The target is cytidine deaminase.

Target sequence: MEFDELITFAQAKIAPRKLSPWAESGGVAAAILTREGNVFTGVCIDTSCSMGFCAEHAAAAAMITAGEHHIAKVVAVDWQGHPISPCGRCREFLSQLSEDNLSAQVLTKVGSLPLAQLLPLDWKDGLV

Starting nanobody, numbered sequentially along the chain: EVQLVESGGGLVQAGGSLRLSCVASGIDDDLEAMAWYRQPPGNERDWVATINDYVEFYADSVKGRFTVSRDNAKNTLYLQMNSLEPEDTATYYCWDVDRIIWGQGTLVTVSS

This is the structural model for those sequences.
């Protein structure tokens, strides 16, 4: 499955909603293709007091719940359907779910890159 | 069983317009997220447009010229293609994202 198909799984989940006076969801969506070939999706949750989740966290949670943790590809899209780079928190989070996730391909506006290239001078490097 | 059937392809001169249709059969629910793809001769399939209940998305190469829409009462997805260029020549496919189902395709040829 190429990024051209994977991106539509993320786009399908875009659903901007006001949940309450303090929370919104669905303005960003993400899709993860696992090394086993399964797709998991998630949407962002934005809250007051900064207690929300990025879409990539939600997609990864669904993947983990299904018993998988090896990522082949990941993409997030904004409300206009354009790829956006994961934030630093998401880059670190995905990298910790498996050592081989540093080789996972991440789609950005400038093309796909391994997650390792998005985590330069990785603090985990050399630690056991 | 869900099936997708595209129609409306054909030969058109550059600058012309076409409207593609994709009829979904075997559905007992509303259409959900749907997409259009195209495969130019001798090339890989390219994404064109996606629609869900909230938003529509377009590839940069077609933005402003193509409009995706749907009619849930008829279980039909549409692609209105305006200002067609020879580079738009391709077989156009509809795709049901959640069901992972492709249509058979309809050929669009844009002559200069």
């Amino acid at each position: 499955m190429e990024f051209d198909e994977l991106i539509t799984f993320a786009q399908a989940k875009i659903a901007p909603r006001k949940l309450s006076p303090w929370a919104e969801s669905g303005g960003v969506a993400a899709a993860i293709l696992t090394r086993e070939g399964n797709v998991f999706t998630g949407v962002c949750i934005d809250t007051s007091c900064s207690m929300g989740f990025c879409a990539e966290h939600a997609a990864a949670a669904a993947m983990i719940t299904a018993g998988e943790h090896h990522i082949a590809k990941v993409v997030a899209v904004d409300w206009q359907g354009h790829p956006i780079s994961p934030c630093g928190r998401c880059r670190e989070f995905l990298s910790q779910l498996s050592e081989d996730n540093l080789s996972a391909q991440v789609l950005t506006k400038v093309g796909s890159l391994p997650l390792a290239q998005l985590l330069p001078l990785d603090w985990k490097d050399g630690l056991v | 069983e869900v099936q997708l059937v595209e129609s409306g392809g054909g030969l058109v001169q550059a600058g012309g317009s076409l409207r593609l249709s994709c009829v979904a059969s075997g559905i007992d629910d509303d259409l959900e997220a749907m997409a259009w793809y195209r495969q130019p001769p001798g090339n890989e399939r390219d994404w064109v447009a996606t629609i869900n209940d909230y938003v529509e998305f377009y590839a940069d190469s077609v933005k402003g010229r193509f409009t995706v829409s749907r009619d849930n009462a008829k279980n039909t997805l549409y692609l209105q293609m305006n200002s067609l260029e020879p580079e738009d020549t391709a077989t156009y496919y509809c795709w049901d994202v959640d069901r992972i189902i492709w249509g058979q395709g309809t050929l669009v040829t844009v002559s200069s």

All structures and effects described here come from a structure prediction model, and real binding may differ.

Carrying Y54->F/I100->L, the nanobody was predicted to bind less well than its parent, the starting design. Its Y54 in CDR2 had rested against target A15 and P16, and its I100 in CDR3 against target F9. Both replacements were conservative, yet the model could no longer place the binder reliably. The old contacts offered no clear reason, and either mutation could have been responsible.

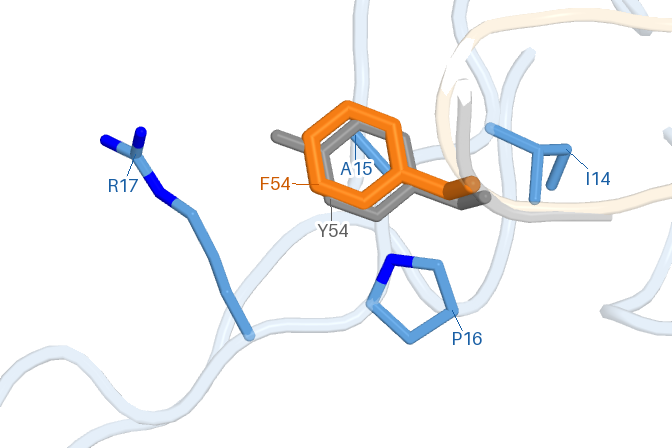
Y54->F near target I14, A15, P16 and R17, with the old side chain in gray, the new one in orange and target residues in blue. These views use one predicted model apiece and draw its polar contacts as dashes; the text goes by what most predictions agree on, which may be fewer bonds.

The next step concerned V97->G, and predicted binding worsened. In CDR3, V97 had covered T8, F9 and A12 on a target helix. Glycine has no side chain to fill that space and also loosens the backbone, which may explain why the variant found no dependable position.

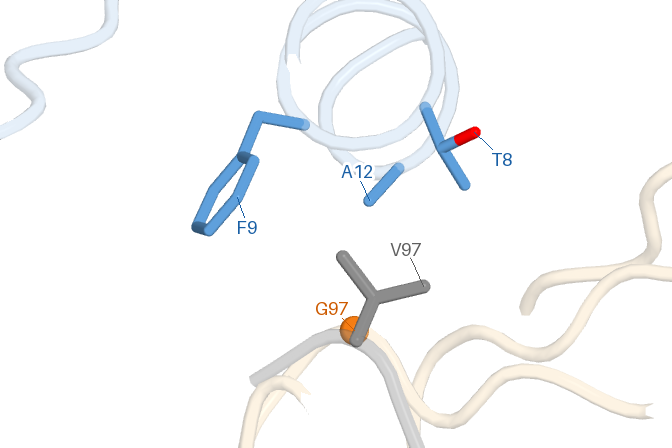
V97->G beside target T8, F9 and A12.

As for T50->I, the binder was expected to hold the target more loosely. T50 in CDR2 had both touched and hydrogen-bonded to target Q11. Isoleucine keeps the branched shape but trades the hydroxyl for hydrocarbon, so the uncertain docking probably reflected a lost polar partner, added bulk, or both.

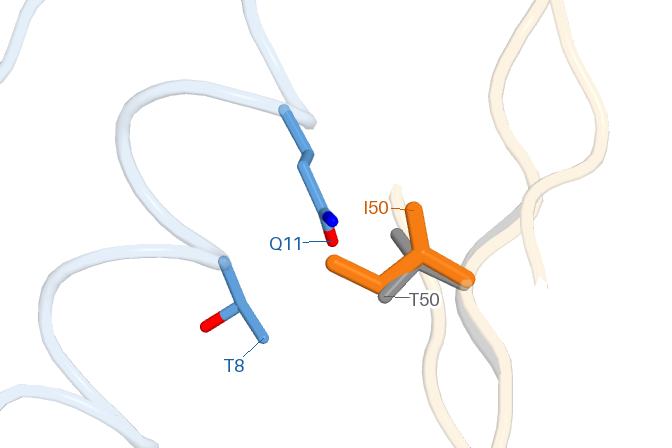
T50->I, overlaid on the parent's pose, with target T8 and Q11.

With T50->N/N52->Y, modelled binding was impaired relative to the parent. Besides the bond from T50 to target Q11, this step put at risk the hydrogen bonds from N52, also in CDR2, to the target backbone at Q11, A12 and I14. No reliable complex emerged. Tyrosine seems a poor substitute for a compact amide so near a backbone, though the two effects were not separated.

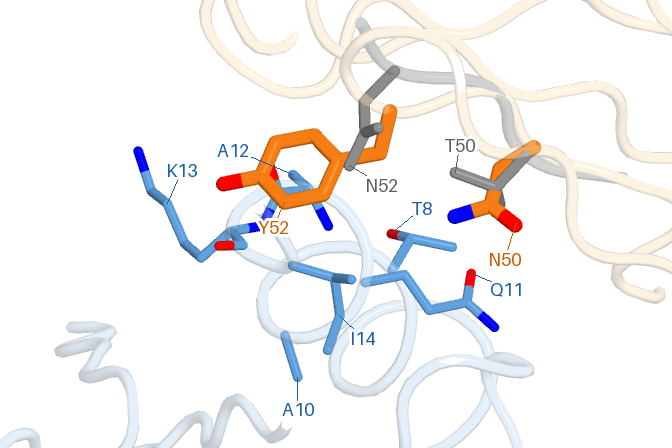
T50->N/N52->Y, overlaid on the parent's pose, with target T8, Q11, A12 and I14.

The mutation F57->M came next, and predicted binding improved greatly. In CDR2, F57 had lain against target Q11, I14, Q80 and G81, and methionine kept all but I14. Elsewhere, binder W47 gained a hydrogen bond to target Q11, the backbone of binder Y58 gained one to target H82, and binder V55 reached target P16. A flexible chain may have let the surfaces settle together better than a rigid ring did. Although the salt bridge from binder D98 to target K13 was lost, this variant became the parent.

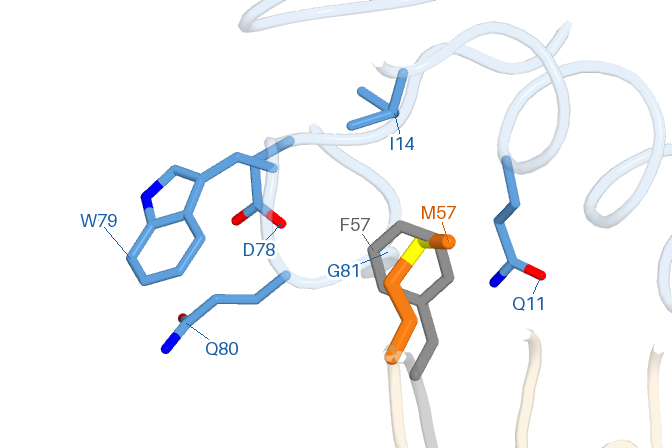
F57->M among target Q11, I14, Q80 and G81.

Turning to E56->P/I100->R, the model predicted tighter binding, and both mutations were carried forward. Position 56 in CDR2 made no lasting target contact before or after, R100 lay against target F9 as isoleucine had, and binder V55 drew away from target I14 and P16. These contacts did not explain the gain. Proline may have stiffened the loop, and arginine can lay its long stem along an aromatic ring while keeping its charge in water, but neither was tested alone here.

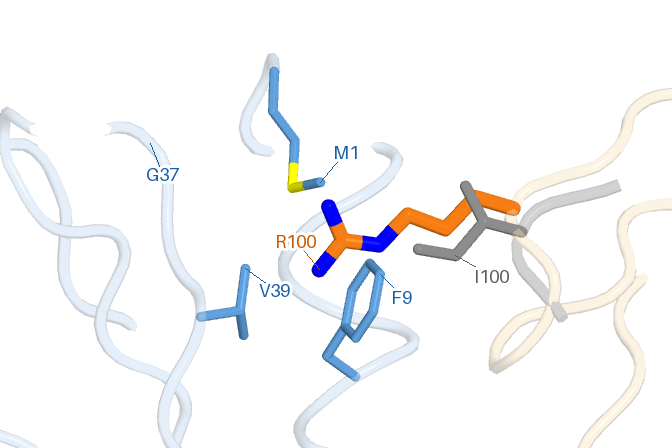
I100->R with target M1, F9, G37 and V39.

Bearing Y54->W/V55->G, the binder again surpassed its parent in predicted binding and replaced it. In the parent, Y54 had touched only target A15, whereas tryptophan spread across I14, A15, P16 and W79. V55 had merely grazed this patch, and glycine made no sustained contact. Binder N52 also settled against target A12. The broad indole plausibly suited these nonpolar loop residues, with glycine perhaps making room, so the credit belongs to the pair.

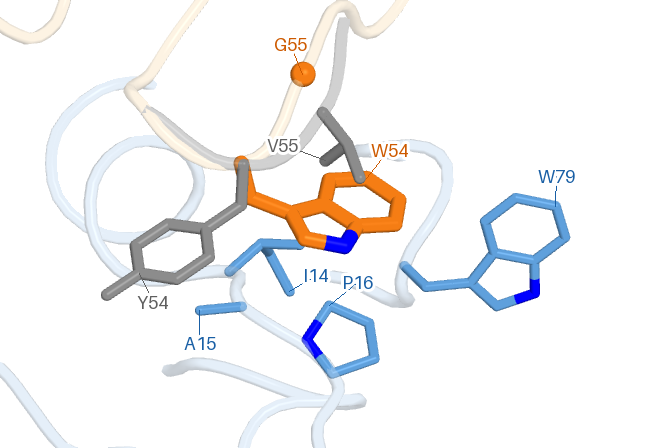
Y54->W/V55->G against target I14, A15, P16 and W79.

The following step examined A33->E, and computed binding fell sharply. A33 in CDR1 had met target A12, one small nonpolar side chain against another. Glutamate probably brought too much bulk and a charge that was costly to bury, and the model lost confidence in the complex.

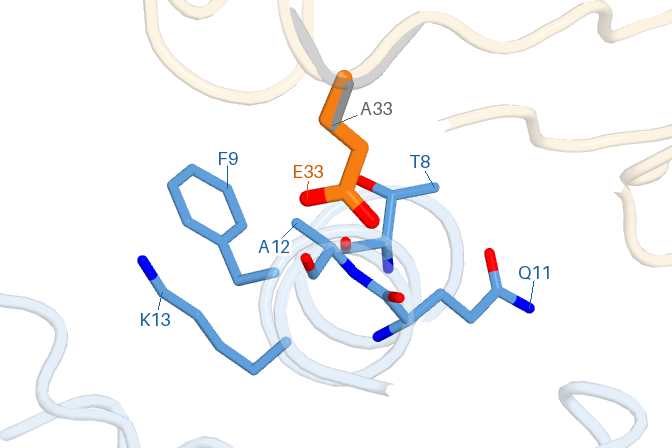
A33->E, overlaid on the parent's pose, with target T8, F9, Q11, A12 and K13.

In the case of M57->V, the binder was predicted to attach far more weakly, with no well-defined placement. In this parent, M57 spanned target Q11, I14, Q80 and G81. Valine is also hydrophobic, but it is short and branches near the backbone, so it probably lacked the reach of methionine or the original phenylalanine.

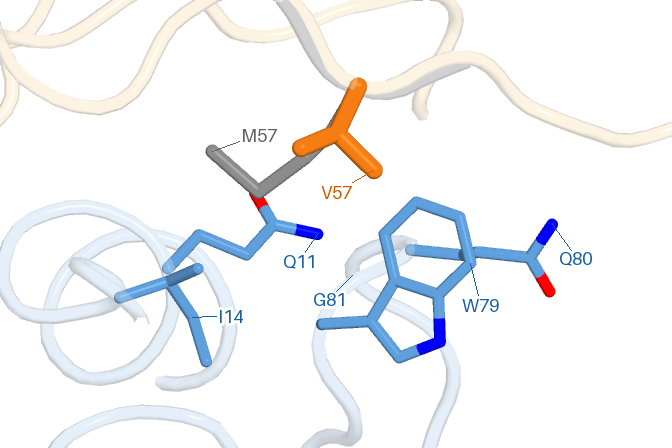
M57->V, overlaid on the parent's pose, with target Q11, I14, Q80 and G81.

Carrying N52->T/R100->Y, the nanobody was severely impaired in modelled binding and could not be docked with confidence. N52 had bonded to the target backbone, and R100 by now touched target M1 as well as F9. Threonine may be too short to reproduce the amide's bonds, while tyrosine replaces a flexible, charged chain with a stiff ring. Either could account for the loss.

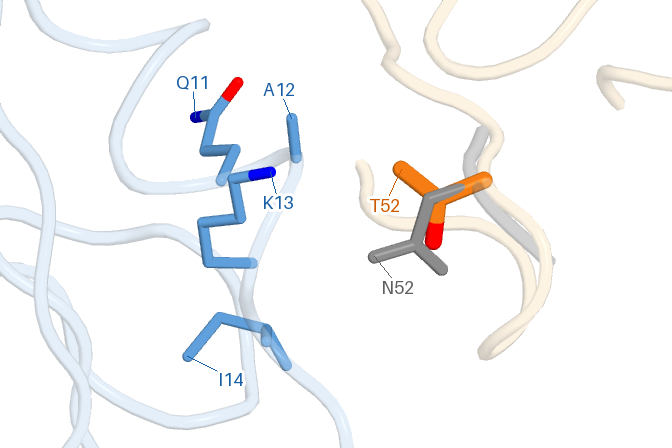
N52->T, overlaid on the parent's pose, with target Q11, A12, K13 and I14.

Next came the reversion R100->I, for which predicted binding worsened greatly. Arginine's contacts with target M1 and F9 gave way to an uncertain arrangement, even though isoleucine had served in the starting design. This single mutation showed that arginine mattered in the current parent, perhaps through its length or its charge, although it had formed no salt bridge.

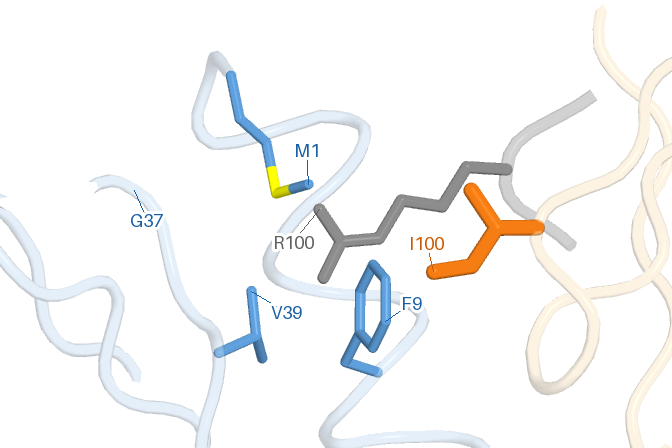
R100->I with target M1, F9, G37 and V39.

As for N52->Y/V97->Y, the expected hold on the target was much looser. N52 had bonded to the backbone at the end of the target helix, and V97 had sat against target T8 and F9. Large rings at these close contacts may have crowded the helix, and no credible complex resulted. Neither could be blamed individually.

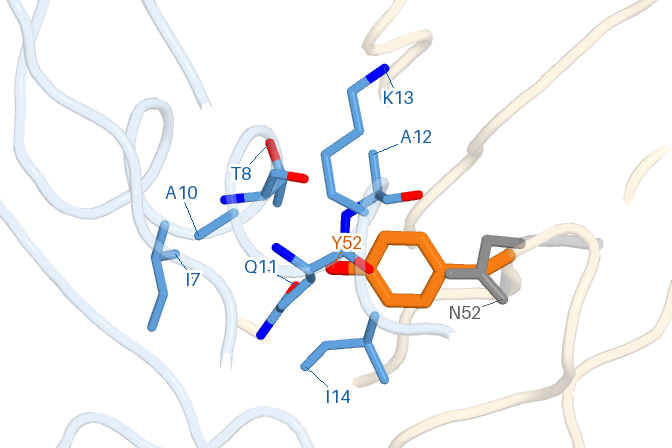
N52->Y, overlaid on the parent's pose, with target T8, Q11, A12, K13 and I14.

With N52->P/W95->Y, predicted binding was far below the parent's, and the binder's position was unresolved. Proline cannot donate hydrogen bonds to the target backbone as N52 could. W95 in CDR3 had leaned on target E5 and T8 and hydrogen-bonded to T8, and tyrosine offers a smaller ring with its polar group in a different place. Both changes may have contributed.

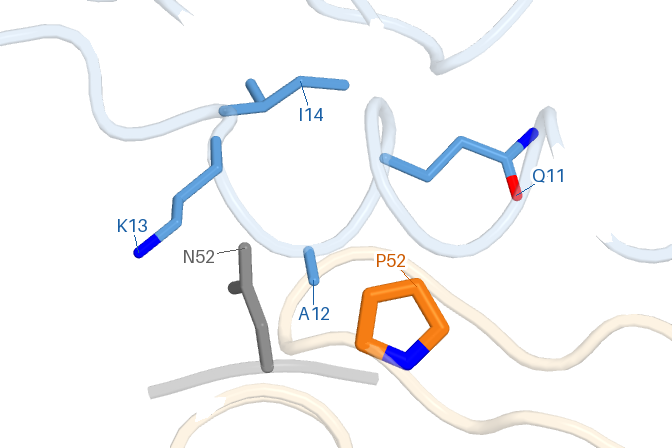
N52->P beside target Q11, A12, K13 and I14.

Another step tested A59->Y/W95->Y, and computed binding dropped steeply, leaving no trustworthy complex. A59 in CDR2 had only brushed target H82, so tyrosine added bulk at the rim, while the contacts of W95 with target E5 and T8 were again at stake. The recurrence of W95->Y cast suspicion on it, but it was never tried alone.

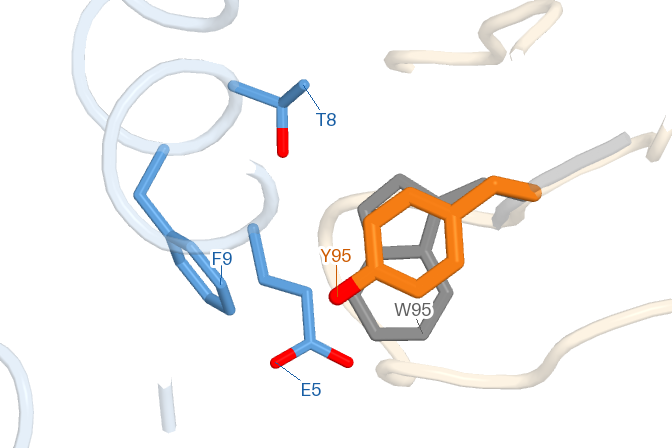
W95->Y, overlaid on the parent's pose, with target E5, T8 and F9.

Regarding A33->S/M57->L, the model predicted much weaker binding and could not settle on a placement. Serine put a hydroxyl where alanine had met target A12. Leucine is close to methionine in size, but its forked end may fit less well between target Q11, I14, Q80 and G81. Which of these modest changes mattered remained unclear.

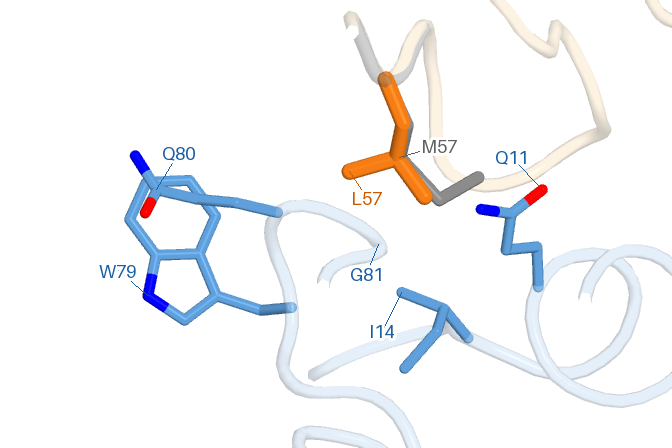
M57->L, overlaid on the parent's pose, with target Q11, I14, Q80 and G81.

Bearing A33->W, the binder fell far short of the parent in predicted binding. The close contact with target A12 gave way to an unreliable docking. Since charged glutamate and hydrophobic tryptophan each fared badly on their own, lack of space at this position was the simplest inference.

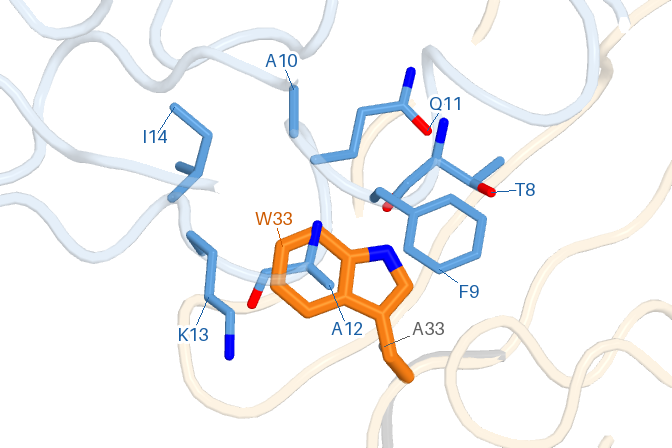
A33->W, overlaid on the parent's pose, with target T8, F9, Q11, A12 and K13.

The pair Y58->I/R100->M followed, and modelled binding worsened. In CDR2, I58 kept the hydrogen bond to target H82, which came from the binder's backbone and so did not require tyrosine. M100 still touched target F9 but no longer M1. Binder D60 gained a hydrogen bond to target H82, while binder N52 lost its snug fit against target A12. Methionine may have partly mimicked arginine's stem, though the change at 58 blurred that reading.

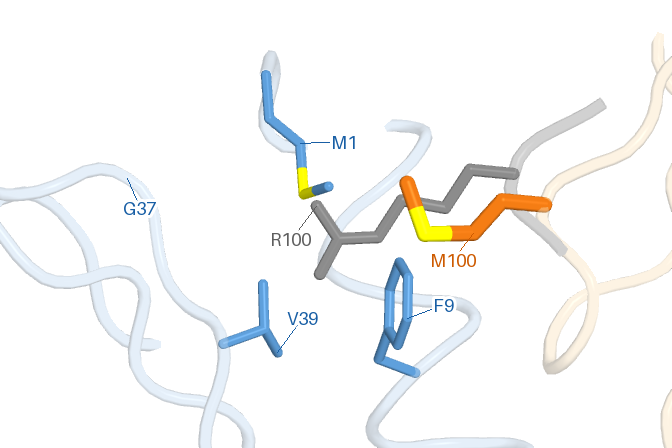
R100->M with target M1, F9, G37 and V39.

In the case of Y58->I/R100->L, the predicted grip was far looser than the parent's. The model gave no dependable complex in which to trace the contacts with target H82, M1 or F9. This variant differed from the previous one only at position 100, suggesting that a long, unbranched chain suited the surface by target F9 better than a branched one.

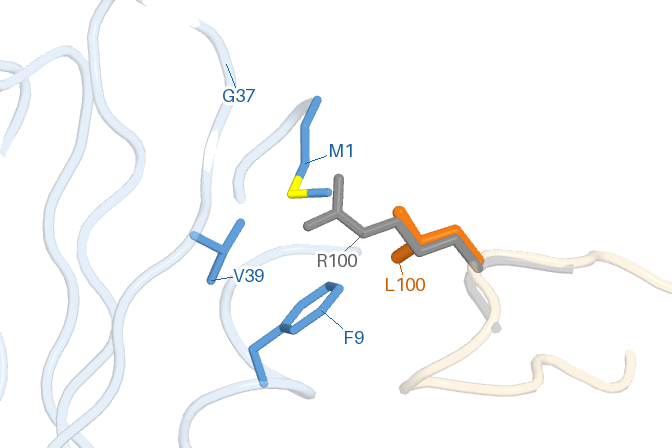
R100->L, overlaid on the parent's pose, with target M1, F9, G37 and V39.

The best design overall carried Y54->W/V55->G/E56->P/F57->M/I100->R. It was predicted to bind far better than the starting nanobody, with moderate confidence in the modelled interface.

Final sequence: EVQLVESGGGLVQAGGSLRLSCVASGIDDDLEAMAWYRQPPGNERDWVATINDWGPMYADSVKGRFTVSRDNAKNTLYLQMNSLEPEDTATYYCWDVDRRIWGQGTLVTVSS

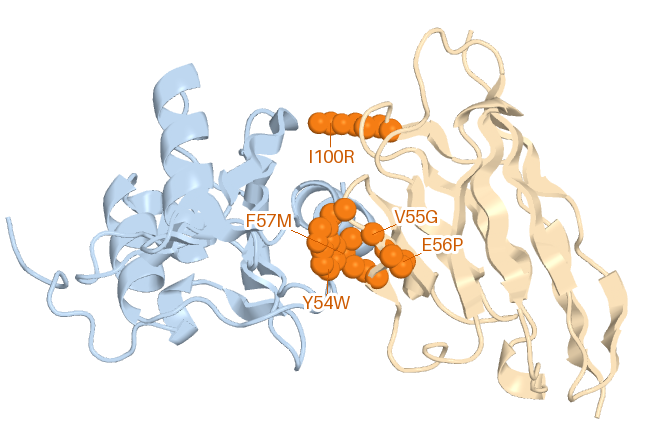
The whole final complex, with the target in pale blue, the binder in pale orange and the side chains that differ from the start as orange spheres.

The predictions favor a binder that follows the target helix from D4 to A12 and extends onto the loops at I14 to P16 and W79 to H82. Along the helix, they favor a small alanine at binder position 33, valine at 97 against target T8 and F9, and a hydroxyl at 50 for target Q11. A compact amide at 52 bonds to the target backbone, and tryptophan at 95 meets target E5 and T8, although both positions were varied only alongside others. Framework residues Y37, W47 and W102, never mutated, add hydrogen bonds to the target's D4 backbone, Q11 and E5, respectively.

On the loops, the model prefers a broad aromatic at binder position 54, accompanied by G55 and P56, and a flexible methionine at 57, with the backbone of 58 bonding to target H82. Beside target M1 and F9, it prefers arginine at 100. The predictions argue against bulk at 33, removal of the side chain at 97, loss of the polar groups at 50 and 52, and shorter, branched hydrophobic residues at 57 and 100.